# Tuning a minibinder against an archease domain-containing protein

The target was an archease domain-containing protein from Bacillota.

Target sequence: MSMAKGFLVVDHVADVRIKAWGEGFADVFSQVAKGMWSVMFGEAQIPAIDRWHIEVTGIDMEDLLIAFLNEQLVLFDTDGLVMAHIEELTIEAGPDGEELRLEAVLCGAPVSQVDANINVQIKAATFHGLELTPTEAWVTFDV

Starting binder sequence: MTAEERFNEMARLFFLWQYNPPYADLLRGYLDNEELLKDMSPEERERWLRMKAFFEKKEAKRQ

The predicted pose of the binder on its target:
Amino acid sequence: MSMAKGFLVVDHVADVRIKAWGEGFADVFSQVAKGMWSVMFGEAQIPAIDRWHIEVTGIDMEDLLIAFLNEQLVLFDTDGLVMAHIEELTIEAGPDGEELRLEAVLCGAPVSQVDANINVQIKAATFHGLELTPTEAWVTFDV
Amino acid sequence: MTAEERFNEMARLFFLWQYNPPYADLLRGYLDNEELLKDMSPEERERWLRMKAFFEKKEAKRQ
Repeated sequence: MSMAKGFLVVDHVADVRIKAWGEGFADVFSQVAKGMWSVMFGEAQIPAIDRWHIEVTGIDMEDLLIAFLNEQLVLFDTDGLVMAHIEELTIEAGPDGEELRLEAVLCGAPVSQVDANINVQIKAATFHGLELTPTEAWVTFDV
Repeated sequence: MTAEERFNEMARLFFLWQYNPPYADLLRGYLDNEELLKDMSPEERERWLRMKAFFEKKEAKRQ
């Protein structure tokens, strides 16, 4: 006996993968971040009414990128901050030379000021399939 | 848990530990358990070991 109408949700591994490119690591990092927010909010225009600072460290460029993205997800979860664009981003060796340090100024808005529903909630940026050069990155996100 | 899931959880704890020192005990539990390396890719295994070495060095300095 078949039903005349219906649907079936098929269980899938819910990963999203982004390719980003630019001239130098700062550009590439910025474009990955924009891609990440685009997955979550689509083509919604995010007001640039607030600014905040991010500081992260990593043992190499790959770790630094993942830390940078995951810090943004933490700020979204705790403070509701949605990024529109990155105003400044610098990467330097840490004080003892054993790690890298990234400092950035992000511009955006509280989610309450965003006139859009979230499309996809991202849980984390992951190392799975991660590729990173000074001109290109591939990042897989757990959703 | 798959090898990928175990690696992702270790990486999550590694991120959290850097900003929240109390996560050190949980992270240490993961990094010291060699069974968790089973079936990991060469790339995942190499990164796991590098992260472990970094963690141990930083924790030794923290006294």

Every structure and outcome described here was predicted by computation, and none was measured.

1. The first candidate changed A to M at position 11 and Q to H at position 18, both in the binder's first helix. A11 had rested against target F127, and Q18 had hydrogen-bonded to target T57. The pair ranked far lower than the starting design, which remained the template. No reliable binding pose emerged. Methionine may have crowded F127, but the two effects could not be separated.

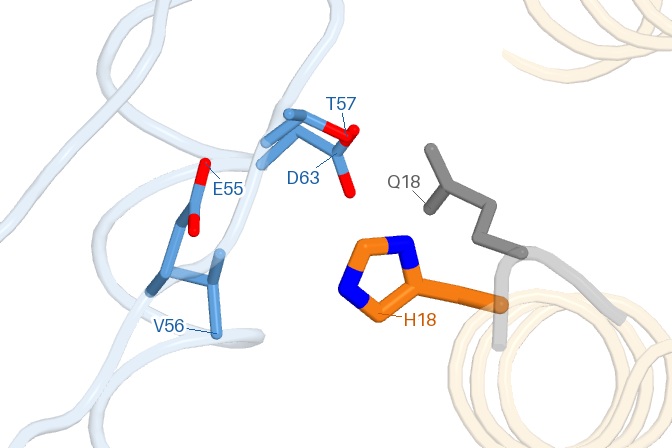
Q to H at binder position 18, with the old side chain gray, the new one orange, and target E55, V56, T57 and D63 blue. Throughout, dashed lines are the polar contacts of just the one model drawn; the discussion ignores those that don't recur across predictions.

2. A single substitution, M to F at position 51, altered a third-helix residue that lay against target F127. It was predicted to be strongly deleterious. The binder could not be placed with confidence, perhaps because a rigid ring fitted this particular template less easily than flexible methionine.

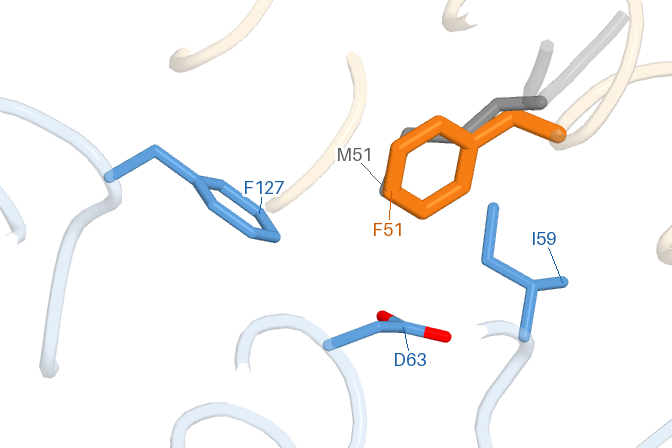
M to F at binder position 51, near target I59, D63 and F127.

3. Next came F to I at position 15 and R to M at position 47. F15 had covered target helix residues A67, N70, E71 and V74, while R47 had touched target F127 and formed a salt bridge with target D60. The candidate ranked far lower and had no dependable pose. Losing the broad ring, the positive charge or both could have been responsible.

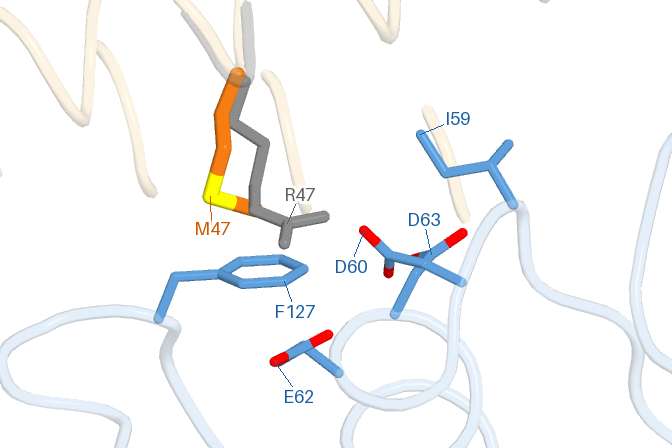
R to M at binder position 47, overlaid on the template's pose near target D60 and F127.

4. This candidate combined Y to H at position 19 with R to K at position 50. Y19 had only grazed target E55 and V56, while R50 had leaned on target I59 and paired with target D60. It was predicted to bind more tightly and became the template. H19 settled against V56, and K50 kept both of arginine's contacts. Closer packing at position 19 may have helped, though neither substitution was tried alone.

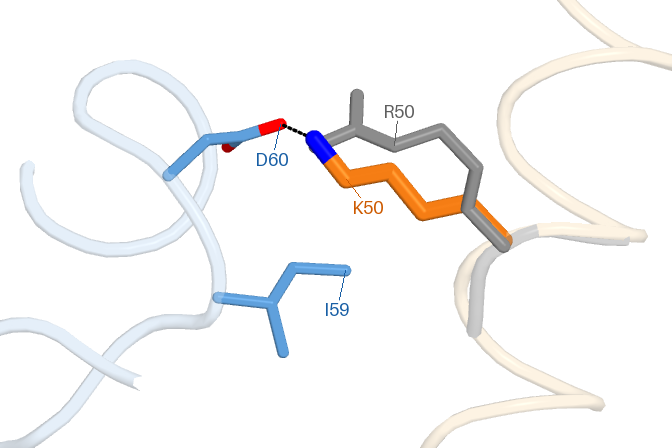
R to K at binder position 50, beside target I59 and D60.

5. Two rings were replaced, F to V at position 15 and F to M at position 54. In this template F15 had contacted target A67, N70 and E71, and F54 target I59 and E99. The result ranked far lower. V15 kept the same partners and M54 met target T57 and I59, but the binder shifted, separating its K50 from target D60 and its M51 from target F127. The rings may have helped set its orientation.

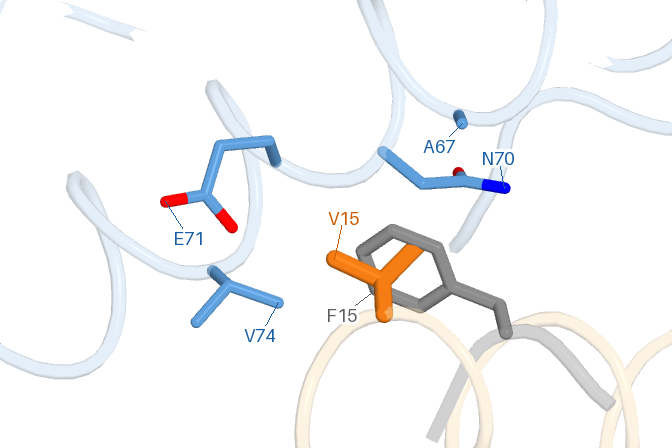
F to V at binder position 15, facing target A67, N70, E71 and V74.

6. F to H at position 7 was paired with K to R at position 50. F7 had sat against target F127, and K50 had engaged target I59 and D60. Predicted binding was much weaker, with no trustworthy pose. Arginine had made the same contacts as lysine in the starting design, so the more polar ring at position 7 seemed the likelier cause.

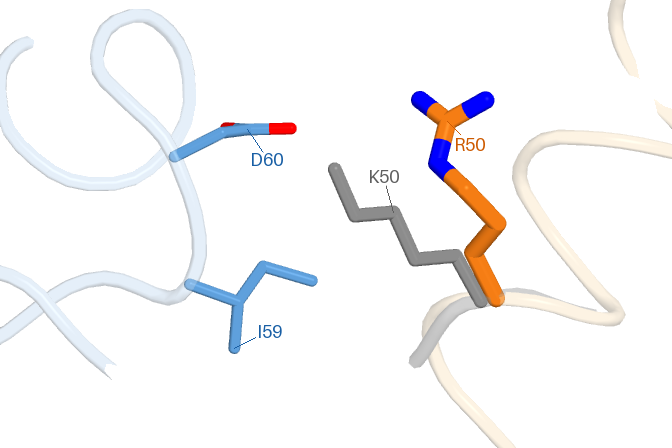
K to R at binder position 50, overlaid on the template's pose beside target I59 and D60.

7. The first helix received N to R at position 8 and A to Q at position 11, where the old residues had touched target T126 and F127, respectively. The combination was predicted to be strongly deleterious, and the binder's placement became uncertain. As in candidate 1, a longer side chain at position 11 may have lacked room, although R8 could also have contributed.

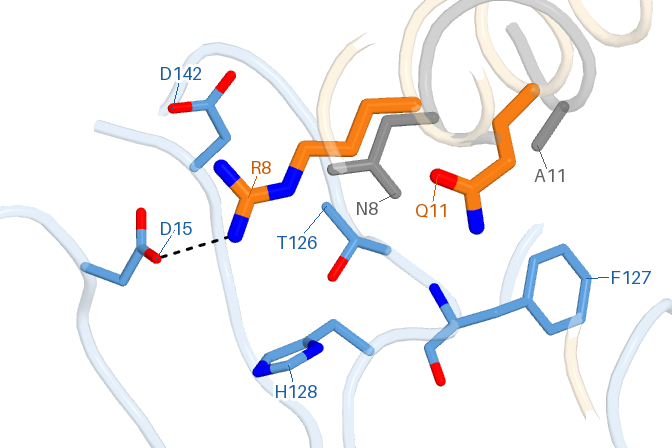
N to R at binder position 8 and A to Q at 11, near target T126, F127 and H128.

8. F to T at position 14 accompanied F to L at position 54. Both rings had pressed against target I59, and F54 also against target E99. This candidate ranked far lower and yielded no convincing complex. The smaller side chains probably covered the hydrophobic I59 less well.

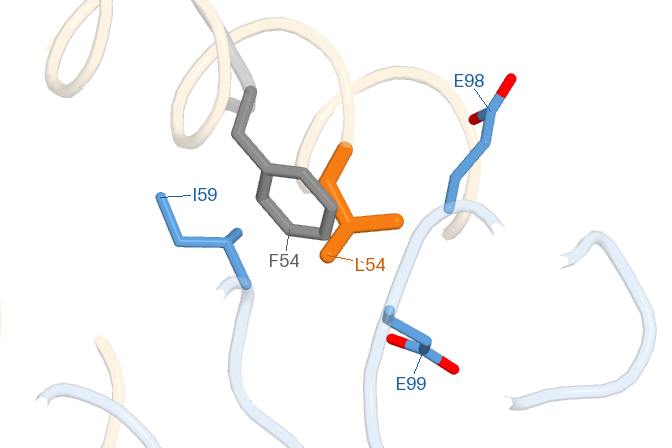
F to L at binder position 54, near target I59, E98 and E99.

9. The substitutions were F to W at position 7, which had contacted target F127, and Q to E at position 18, which had hydrogen-bonded to target T57. The candidate was predicted to bind much more weakly, and its pose was unresolved. Tryptophan may have been too bulky, or glutamate may have been repelled by nearby target D63.

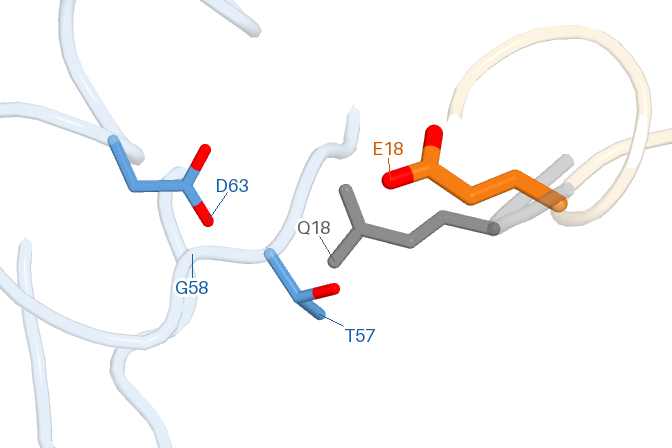
Q to E at binder position 18, overlaid on the template's pose near target T57, G58 and D63.

10. This candidate carried H to K at position 19 and E to H at position 44. H19 had rested on target V56, while E44 had lacked a consistent target partner. The pair was predicted to be beneficial, and both entered the template. K19 formed a salt bridge with target E71, H44 met target F127, and binder E4 no longer sat close to the like-charged target D15. Both substitutions made the binder more positive, which plausibly suited this acidic surface.

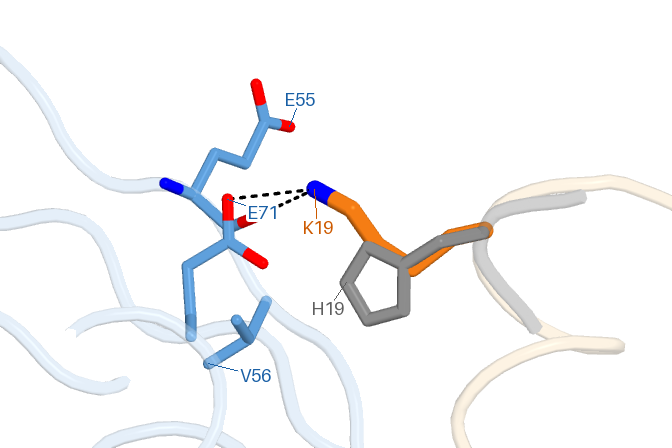
H to K at binder position 19, near target E55, V56 and E71.

11. N to L at position 8 came with F to K at position 54. N8 by then only brushed target T126, whereas F54 lay against target I59 and E99. The candidate ranked far lower, without a reliable pose. Despite the acidic neighbors, lysine may have been a poor replacement for a ring covering I59, though an effect of L8 could not be excluded.

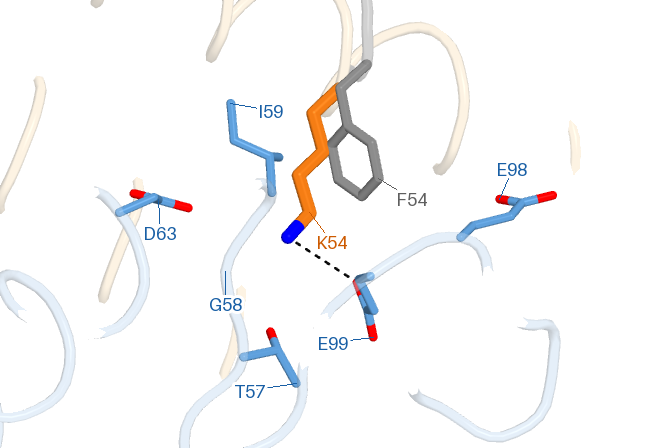
F to K at binder position 54, near target I59, D63, E98 and E99.

12. Next were F to N at position 15 and K to R at position 61. F15 had spanned target A67, N70, E71 and V74, and K61 had paired with target E98. Together they were predicted to be strongly deleterious. N15 reached only A67, while R61 formed salt bridges with target D96 and E98. The added charge pairing apparently could not make up for the lost packing.

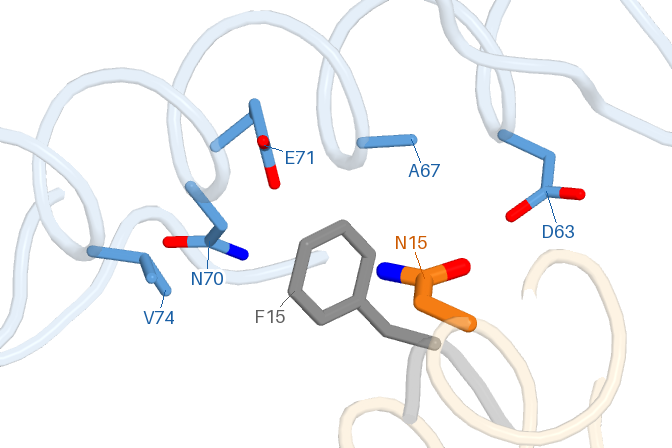
F to N at binder position 15, facing target A67, N70, E71 and V74.

13. Two binder residues that touched target F127 changed together, F to I at position 7 and A to E at position 11. Predicted binding was far weaker, and no credible pose was found. Removing an aromatic partner of F127, or forcing a larger, charged group against it, could each have disrupted this patch.

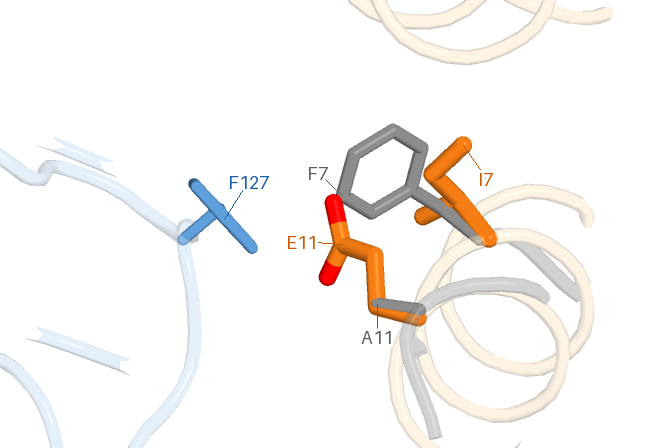
F to I at binder position 7 and A to E at 11, around target F127.

14. The third helix received W to Y at position 48 and K to Q at position 58. W48 had made no lasting target contact, and K58 had formed a salt bridge with target E99. The candidate ranked lower. Y48 likewise had no regular partner, and Q58 hydrogen-bonded to target E98. Elsewhere, binder K19 gained packing against target E71, while binder H44 left target F127. Trading a salt bridge for a neutral hydrogen bond may have been costly.

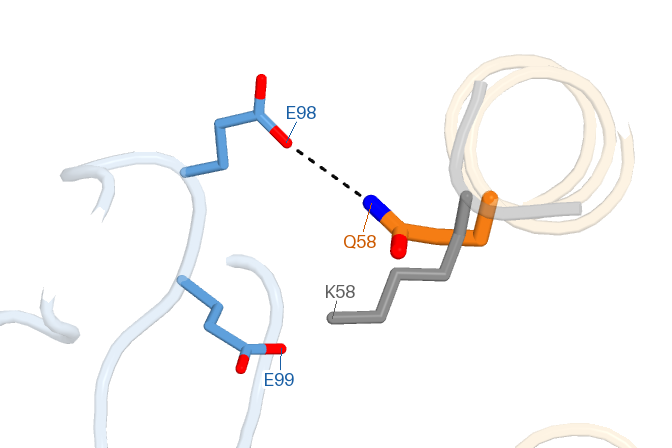
K to Q at binder position 58, beside target E98 and E99.

15. E to Y at position 4 was combined with H to T at position 44. E4 had lain against target H128 and hydrogen-bonded to it, while H44 had touched target F127. This candidate was predicted to bind more weakly. Y4 stayed against H128 but hydrogen-bonded to target D15 instead, and T44 found no stable partner. Either lost interaction could have explained the decline.

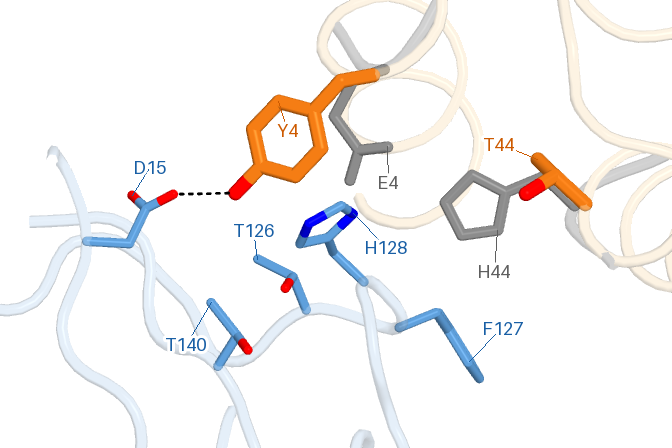
E to Y at binder position 4 and H to T at 44, near target D15, F127 and H128.

16. This candidate introduced R to H at position 47 and K to W at position 61. R47 had paired with target D60 and E62 while touching target F127, and K61 had paired with target E98. It ranked far lower and could not be positioned reliably. Removing positive charges that faced acidic residues was a likely reason.

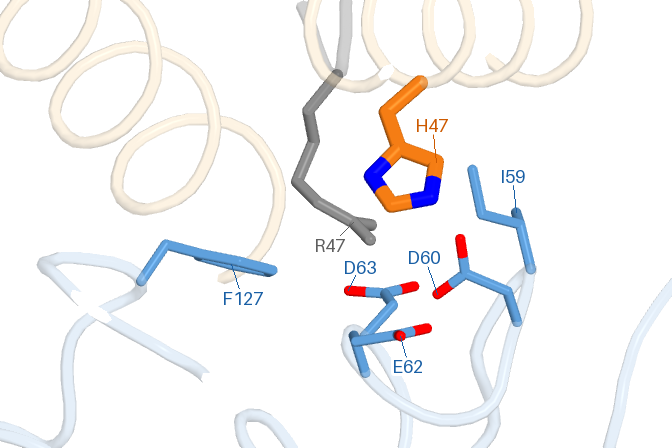
R to H at binder position 47, near target D60, E62 and F127.

17. Q to K at position 18 was made alone, replacing the hydrogen-bond partner of target T57. It was predicted to be beneficial, and the candidate became the template. K18 hydrogen-bonded to the T57 backbone and added a salt bridge with target D63. Lysine's reach and charge probably allowed both. Histidine and glutamate lacked that combination, although each had been tried only alongside another substitution.

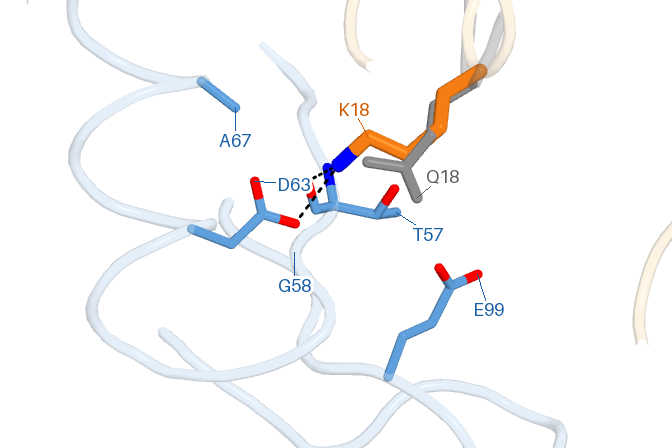
Q to K at binder position 18, near target T57, G58 and D63.

18. E to Q at position 43 was joined by M to F at position 51. E43 had had no regular target contact, and M51 had rested on target F127. The pair was predicted to be neutral, so the template stayed. Q43 hydrogen-bonded to the backbone of target L130, and F51 reached target I59, D63 and F127, but binder F14 lost touch with I59. The gains and the loss may have cancelled.

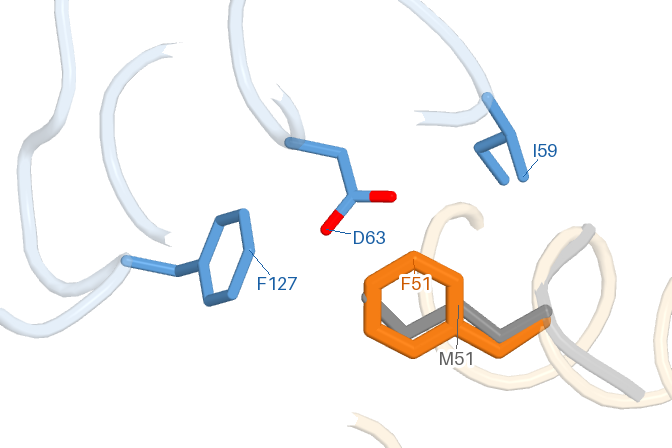
M to F at binder position 51, with target I59, D63 and F127.

19. M to F at position 51 was also tried with E to D at position 56. M51 had contacted target F127, while E56 had no persistent partner. The candidate ranked about level with the template and was not adopted. D56 gained no partner, and F51 again met target I59, D63 and F127 as binder F14 left I59. The contacts did not explain the contrast with candidate 2, though the intervening substitutions may have made the interface more tolerant.

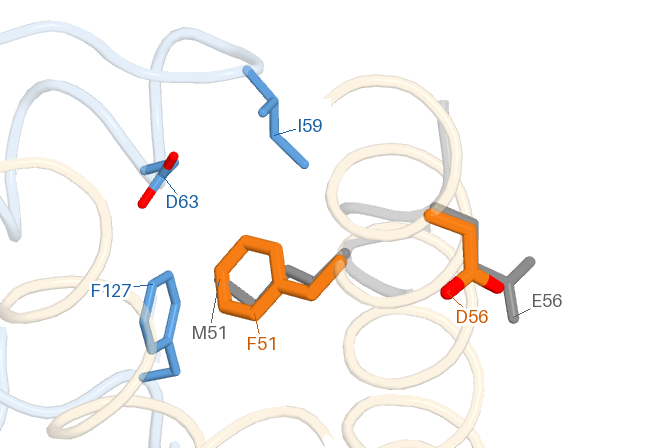
M to F at binder position 51 and E to D at 56, with target I59, D63 and F127.

The best design was candidate 17, which ranked far higher than the start and had a confidently predicted interface. Relative to the start, it carried Q to K at position 18, Y to K at position 19, E to H at position 44 and R to K at position 50.

Final binder sequence: MTAEERFNEMARLFFLWKKNPPYADLLRGYLDNEELLKDMSPEHRERWLKMKAFFEKKEAKRQ

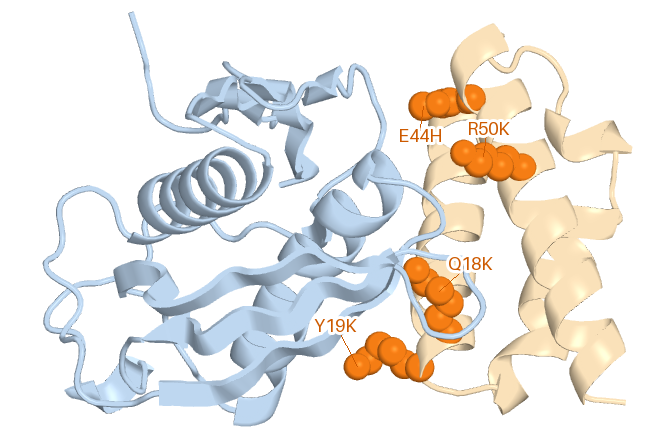
The final complex, with the target pale blue, the binder pale orange and side chains that differ from the start as orange spheres.

The predictions favored a hydrophobic center built from the binder's first and third helices. Binder F7, A11, H44, R47 and M51 gathered around target F127, binder F14 and F54 covered target I59, and binder F15 lay across the target helix bearing A67 and V74. The preferred pattern was phenylalanine at 7, 14, 15 and 54, a small residue at 11 and histidine at 44. Position 51 accepted methionine throughout, but phenylalanine only in the final template.

Around that center, the predictions favored long, positive side chains facing the target's acids. Binder K18 paired with target D63, K19 with E71, R47 with D60 and E62, K50 with D60, K57 with E98, and K58 with D96, while binder E4 hydrogen-bonded to target H128. Only the benefit of K18 was isolated, so most of these preferences were inferred from paired substitutions. With that caution, the predictions argued against enlarging position 11, placing an acid at 18, removing the positive charge at 47 or 58, or replacing the central phenylalanines, even with a lysine.